Designing a nanobody against an archaeal HypC/HybG/HupF chaperone

A tyrosine on one of the target's helices lies amid this binding site, which also takes in a neighbouring helix and nearby strands and loops. The target is a HypC/HybG/HupF family hydrogenase formation chaperone from a Candidatus Bathyarchaeota archaeon, and the binder is a 123-residue nanobody. All structures and binding effects here are computed, not measured.

Target sequence: MCWGVPARVLKLEKFKALVDFGGGIEREVLVAVEDLKVGDYVIVHAGIAISKIDKEEALKVLEAYMDMTIQLAREDGLNEEDVKQYYRELMSEISGGINHE

Starting nanobody: QVQLVESGGGLVQAGGSLRLSCAASESIFGIYNMGWFRQAPGPEREFVATITSDGRSTYYRNSVKGRFTISRDNAKNTVYLQMNNMKPEDTAVYYCAATPPLFPFPARFAEYWGQGTQVTVSS

Predicted structure:
């Protein structure tokens, strides 16, 4: 499976963007989509922003990853509420940058 | 370029303590979540503990909560696992790992691994 990771654009240059994956992880990625602006949400795969998504879509992707991780946690002895709390914090950071300014 | 180097493994009696260390390259340490995983003789490497890249949150496998503590020293680019009240079932090779923020818990998504350090708990 191809794991695209949602991120929010912090800075833009010609063919590069600095993006925020949440959790304090910022990385420079190549841009392969048109009309990207600071504050937009993207899917990143292999260091490339390959599609533009809206905020609701980014949150749905994180929720799907949370659900998958909860399934794995049931098998591995992790507390499901801890997993939910981790992803709630990620979702808050990626969606609500205004809460941390 | 990227290195994770574990130390501190060894033999301990049940009820004893050990502290593992993992020295990480500067290029990793402030960026990835850092975690500990372990592999006993048998099928799979299991999650033990993780600490977020900003140091604000820690997470543990249920069976080690209250006995193990993960911590970090940013000045030394080092992560620690303090293991107290150890049990024979804690016997394993312990690995330090750098994990992406999206998947800090499953071993298969860890991006960098150390070579591992053996921990053996005798009864």
């Amino acid at each position: 499976m191809c794991w695209g990771v949602p991120a929010r654009v912090l800075k833009l240059e010609k063919f590069k963007a600095l993006v925020d994956f949440g959790g304090g992880i910022e990385r420079e990625v190549l841009v392969a989509v048109e009309d990207l602006k600071v504050g937009d949400y993207v899917i990143v795969h292999a260091g490339i922003a390959i599609s533009k998504i809206d905020k609701e879509e980014a949150l749905k992707v994180l929720e799907a990853y949370m659900d998958m991780t909860i399934q794995l946690a049931r098998e591995d002895g992790l507390n499901e509420e801890d997993v939910k709390q981790y992803y709630r914090e990620l979702m808050s950071e990626i969606s609500g940058g205004i809460n941390h300014e | 370029q990227v290195q994770l180097v574990e130390s501190g493994g060894g033999l301990v009696q049940a009820g004893g303590s050990l502290r593992l260390s993992c020295a990480a390259s500067e290029s990793i340490f402030g960026i990835y979540n850092m975690g500990w995983f372990r592999q006993a003789p048998g099928p799979e490497r299991e999650f033990v503990a993780t600490i977020t890249s900003d140091g604000r949150s820690t997470y543990y496998r249920n069976s080690v909560k209250g006995r193990f503590t993960i911590s970090r020293d940013n000045a030394k680019n080092t992560v620690y696992l303090q293991m107290n009240n150890m049990k024979p079932e804690d016997t394993a090779v312990y690995y330090c790992a750098a994990t992406p923020p999206l998947f800090p818990f499953p071993a298969r998504f860890a991006e960098y691994w150390g070579q591992g350090t053996q921990v053996t708990v005798s009864s």

Numbering is sequential along each chain and follows no antibody scheme. Every edit is made in the nanobody, and each trial is compared with the parent, the best design so far.

Trial 1. Y32K with P104V gives a poorer predicted binder. In the parent, Y32 in CDR1 lies against and hydrogen-bonds to target R27, while P104 in CDR3 rests on target Y86, the central tyrosine. The variant cannot be placed reliably. Lysine may repel the arginine, and valine may loosen the loop, but the effects cannot be separated.

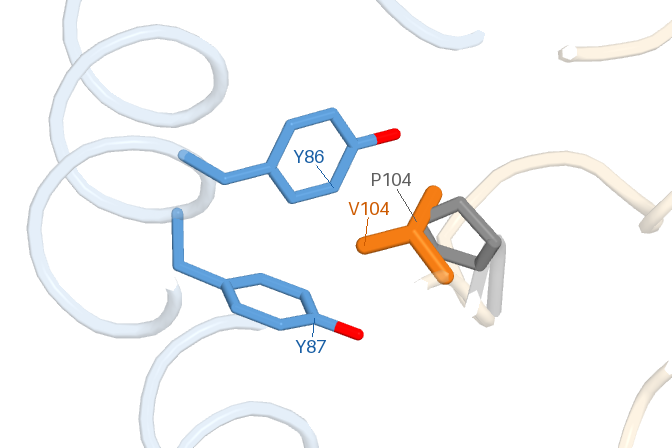
P104V beside target Y86 and Y87, with the old side chain gray, the new one orange and target residues blue. Each close-up shows one of several predicted models, with close polar atoms joined by dashes; the discussion ignores those that don't recur across predictions.

Trial 2. F109K leaves the modelled likelihood of binding about the same. The CDR3 phenylalanine touches target W3 and M68, whereas lysine finds no lasting partner, so this hydrophobic contact seems dispensable. The parent stays.

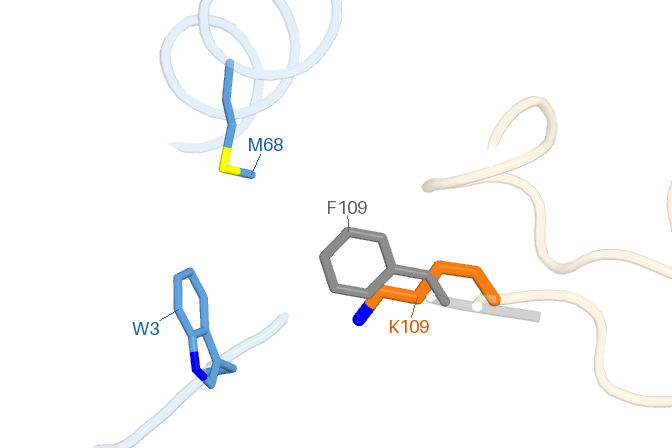
F109K with target W3 and M68.

Trial 3. With Y59K and E111D, the nanobody is less likely to bind, by the model. Y59 in CDR2 lies against target D82 and Y86, and E111 in CDR3 forms a salt bridge with target R27. No dependable arrangement emerges for the variant. Either the lost ring or the shorter acid could be responsible.

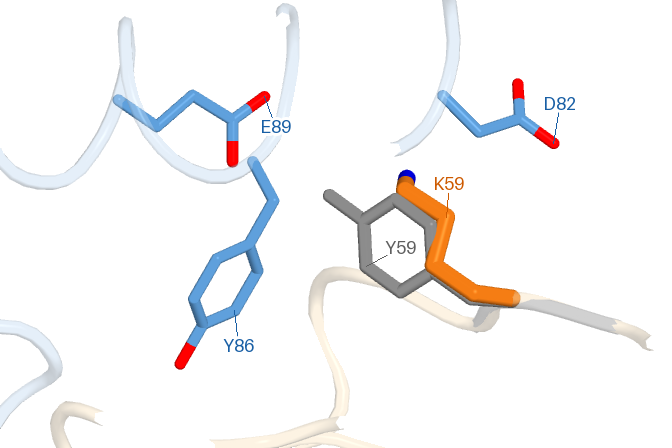
Y59K, laid onto the parent's pose, with target D82, Y86 and E89.

Trial 4. F105H and F109Q make a poorer predicted binder. F105 in CDR3 sits among target T69, L78, V83 and Y86, a largely nonpolar patch, and F109 meets target W3 and M68. The variant's position is uncertain. Since position 109 tolerates lysine, suspicion falls on the more polar histidine at 105, though it is not tested alone.

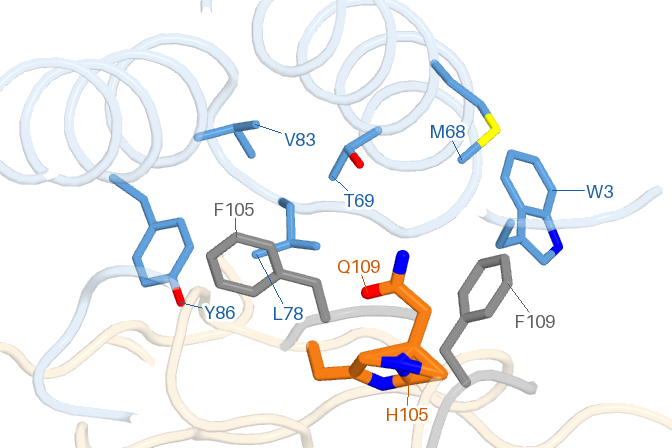
F105H and F109Q, laid onto the parent's pose, with target W3, M68, T69, L78, V83 and Y86.

Trial 5. G30R and I31L, both in CDR1, make binding more likely, by the model. R30 brushes target G24 and I25, where glycine had no partner. Position 31 trades contact with target I25 for a backbone hydrogen bond to target R27. Nanobody S53 and D54 also gain backbone bonds to target G23, suggesting that both loops settle against this edge. The pair is carried forward.

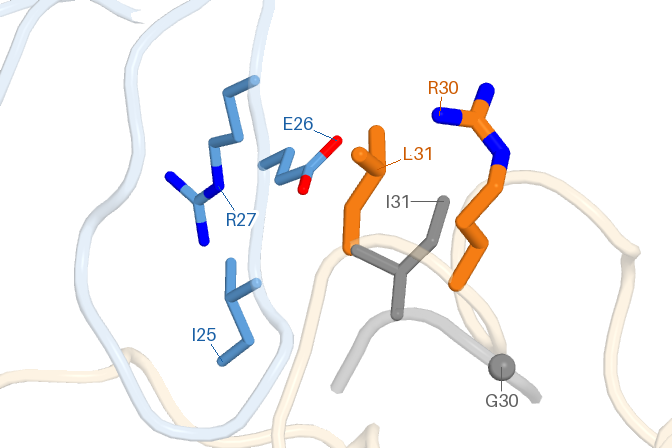
G30R and I31L with target I25, E26 and R27.

Trial 6. N33Y plus F109I yields a far poorer predicted binder. Tyrosine in CDR1 keeps the asparagine's hydrogen bond to target Y86 and adds packing against target G23, I25 and Y86. However, position 109 leaves target W3, and nanobody Y32 stops lying against target R27. The new ring may crowd the interface, though neither edit is isolated.

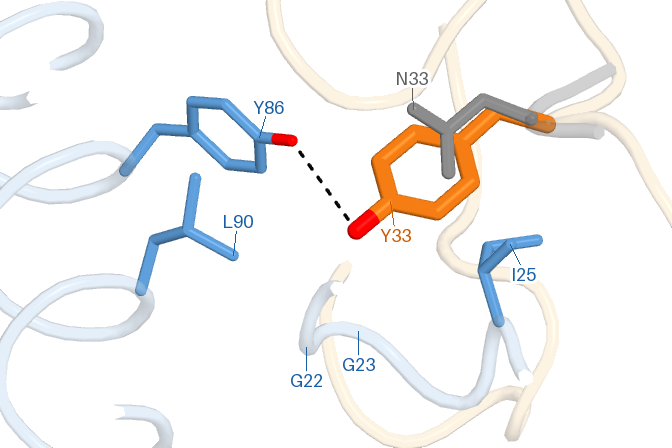
N33Y with target G22, G23, I25, Y86 and L90.

Trial 7. L102M produces a better predicted binder. This CDR3 position keeps its contacts with target V5 and Y65 and its backbone hydrogen bond to target Y87, and now also reaches target L62. Flexible, unbranched methionine may fit this nonpolar recess more easily than leucine. The variant becomes the parent.

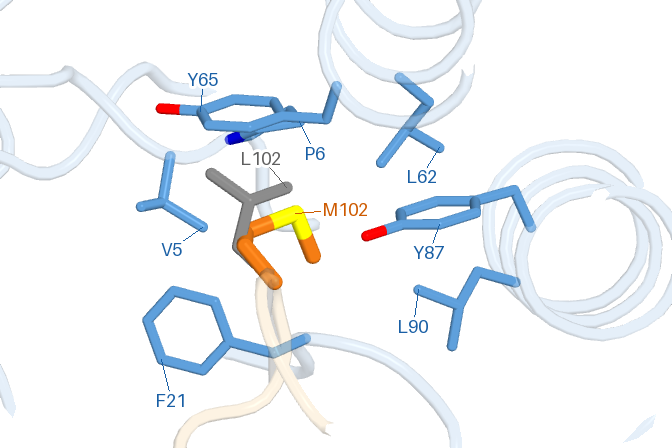
L102M with target V5, P6, F21, L62, Y65, Y87 and L90.

Trial 8. After R56I and Y59F in CDR2, the model finds binding far less likely. Position 56 has no regular target partner either way. In this parent, Y59 hydrogen-bonds to target E89 and touches target Q85; phenylalanine loses both, keeping only target D82 and Y86. The missing hydroxyl is a plausible cause, but R56I may contribute.

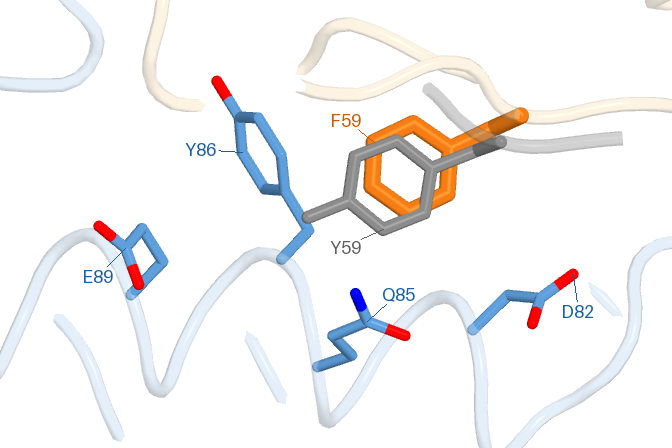
Y59F with target D82, Q85, Y86 and E89.

Trial 9. P101Y gives a much poorer predicted binder. The CDR3 proline rests on target F21 and I25, its backbone bonded to target Y86. Tyrosine keeps all this, reaches target V5 and L90, and hydrogen-bonds to the backbone of target P6 and F21. These gains do not explain the drop. Proline's rigidity may matter, as may a new approach between the like charges of nanobody E44 and target D76.

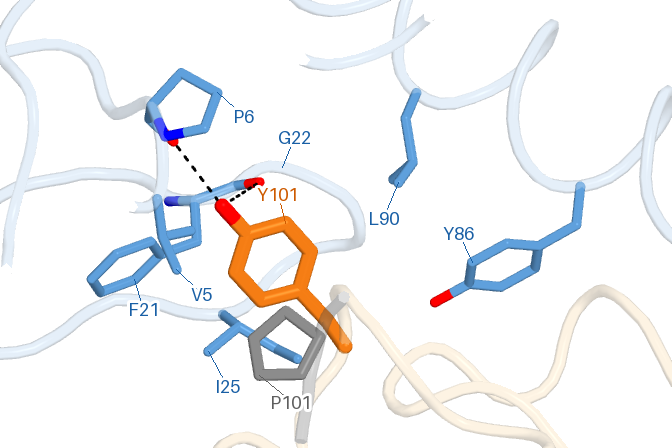
P101Y with target V5, P6, F21, G22, I25, Y86 and L90.

Trial 10. S53G with M102G is more likely to bind, by the model. G53 in CDR2 keeps its backbone bond to target G23 but leaves target G24. G102 gives up target V5, L62 and Y65, while its backbone now bonds to target Y86 as well as Y87. Nanobody F103 picks up target V5, although nanobody N33 loses its bond to target Y86. A close backbone fit may matter more here than side-chain bulk. Both glycines are kept, and neither can be credited alone.

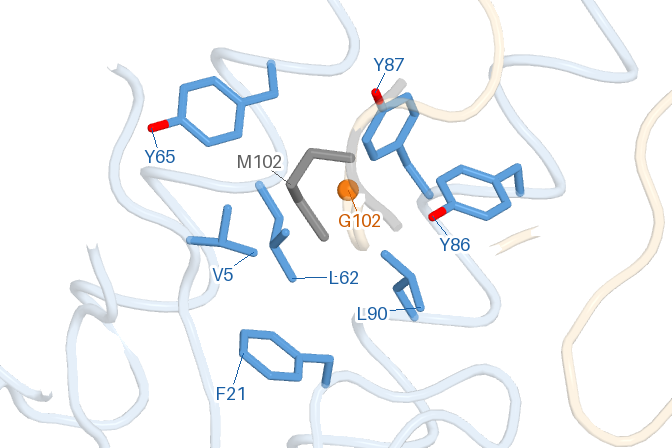
M102G with target V5, F21, L62, Y65, Y86, Y87 and L90.

Trial 11. F103Y and F109I together make a far poorer predicted binder. In the parent's CDR3, F103 nestles among target W3, V5, Y65 and M68, and F109 touches target W3. The variant has no trustworthy placement. Burying a hydroxyl at 103 could be costly, but F109I also appears in trial 6 and may share the blame.

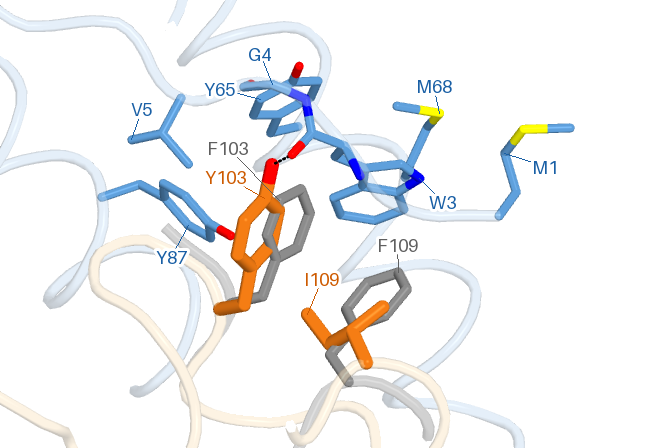
F103Y and F109I with target M1, W3, G4, V5, Y65, M68 and Y87.

Trial 12. D54A makes the nanobody much less likely to bind, by the model. Alanine keeps the CDR2 backbone bond to target G23 and removes a like charge near target E93, but loses the aspartate's packing against target G23 and G24. Bonds also shift elsewhere, with nanobody G102 releasing target Y86. Aspartate may shape this turn in a way that outweighs any repulsion.

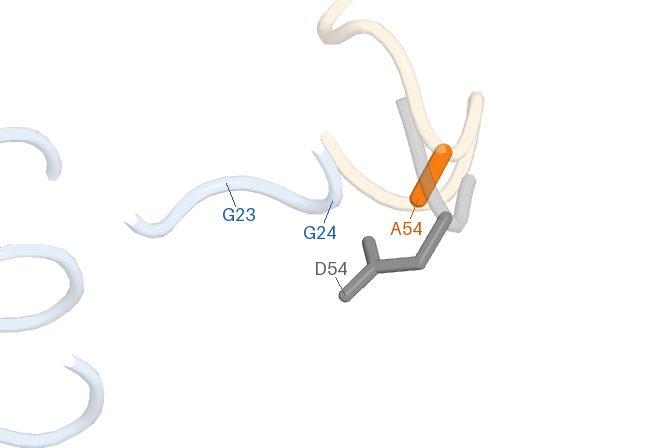
D54A with target G23 and G24.

Trial 13. R30L with Y59N is a far poorer predicted binder. R30 only grazes target I25 and E26, whereas Y59 spreads across target D82, Q85 and Y86. The variant cannot be positioned with confidence. Asparagine is probably too small to cover that helix surface, though losing the positive charge near target E26 could also matter.

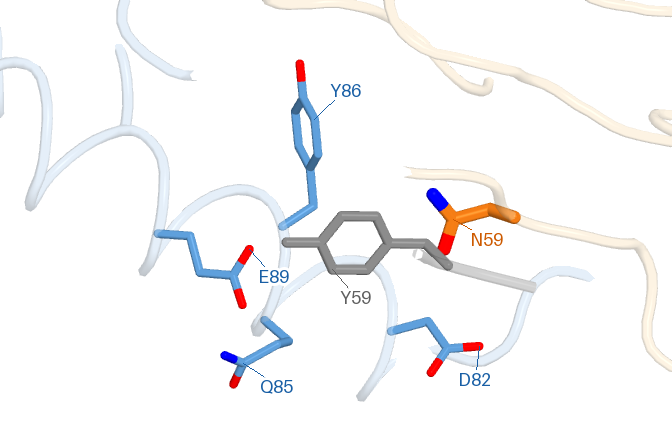
Y59N with target D82, Q85, Y86 and E89.

Trial 14. T99L and P106L, both in CDR3, give a better predicted binder. Position 99 stays clear of the target before and after. P106 only skims target L72, but leucine settles against target T69, L72 and A73. Covering this nonpolar helix face is the likelier explanation, although L99 might help indirectly. Both edits pass into the parent.

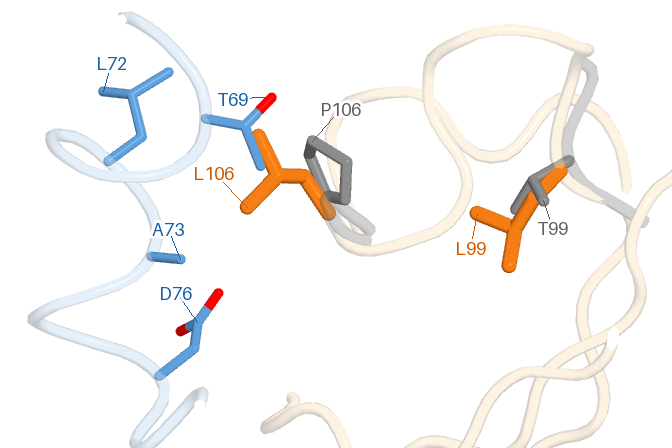
P106L and T99L with target T69, L72, A73 and D76.

Trial 15. With T52S and Y59W in CDR2, binding is less likely, by the model. T52 touches target G23 and Y86, while the smaller serine hardly reaches target G23. Tryptophan retains target D82 and Y86 but loses target Q85 and the hydrogen bond to target E89. Either loss could count, and as in trial 8, a different ring does not reproduce tyrosine's contacts.

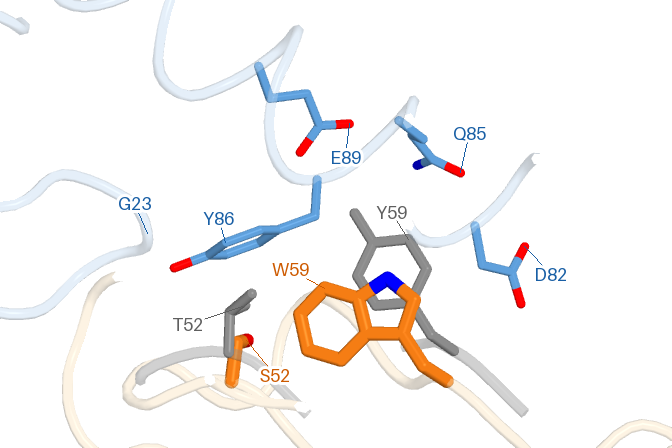
Y59W and T52S with target G23, D82, Q85, Y86 and E89.

Trial 16. F103L leaves a far poorer predicted binder. Leucine keeps target W3 and Y65 and touches target V5, but misses target M68. Nanobody T52 and P104 also come away from target Y86, and nanobody F105 from target T69. The flat phenyl ring appears to help seat the surrounding loop.

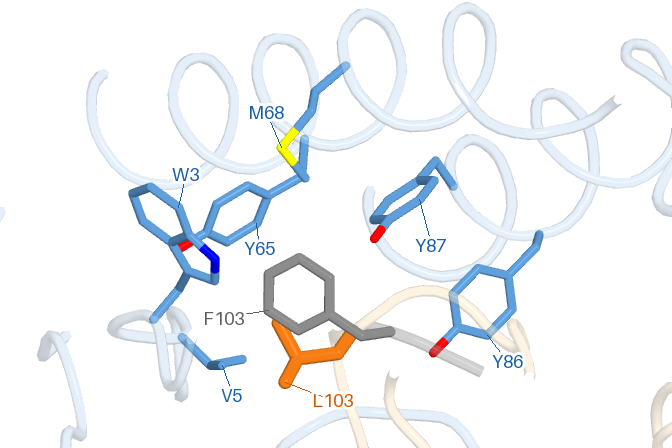
F103L with target W3, V5, Y65, M68, Y86 and Y87.

The best design comes from trial 14 and differs from the start by G30R, I31L, S53G, T99L, L102G and P106L. It is a far better predicted binder, with a confidently modelled interface.

Final nanobody: QVQLVESGGGLVQAGGSLRLSCAASESIFRLYNMGWFRQAPGPEREFVATITGDGRSTYYRNSVKGRFTISRDNAKNTVYLQMNNMKPEDTAVYYCAALPPGFPFLARFAEYWGQGTQVTVSS

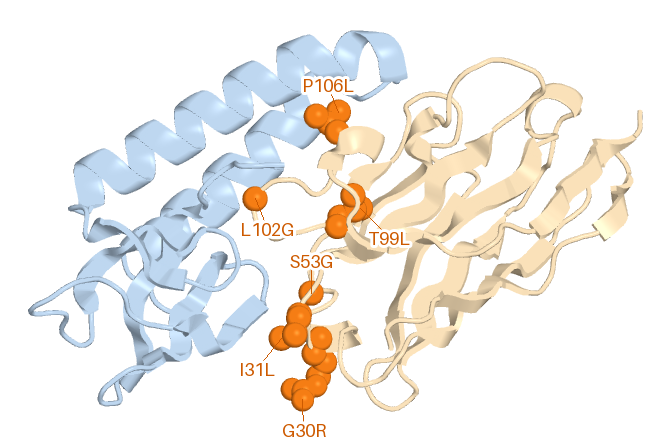
The final complex, with the target pale blue, the nanobody pale orange and side chains that differ from the start as orange spheres.

For this target, the predictions favor a nonpolar CDR3 fitted around target Y86 and the adjacent helix. In the nanobody, that means proline at 101, phenylalanine at 103 against target W3, Y65 and M68, and probably phenylalanine at 105 and leucine at 106. Position 102 needs no large side chain when its backbone bonds to target Y86 and Y87. In CDR2, they favor aspartate at 54, backbone pairing with target G23, and probably tyrosine at 59 to reach target E89. In CDR1, L31 and Y32 meet target R27, while framework residues R61, N62 and K65 hold the stretch from target D76 to D82.

The clearest edits to avoid are P101Y, F103L and D54A, each predicted to be very costly alone. Replacing nanobody Y59 also fares poorly, though always alongside another edit. Extra contacts are no guarantee of better predicted binding, and a bulky ring can add them while the design as a whole falls back.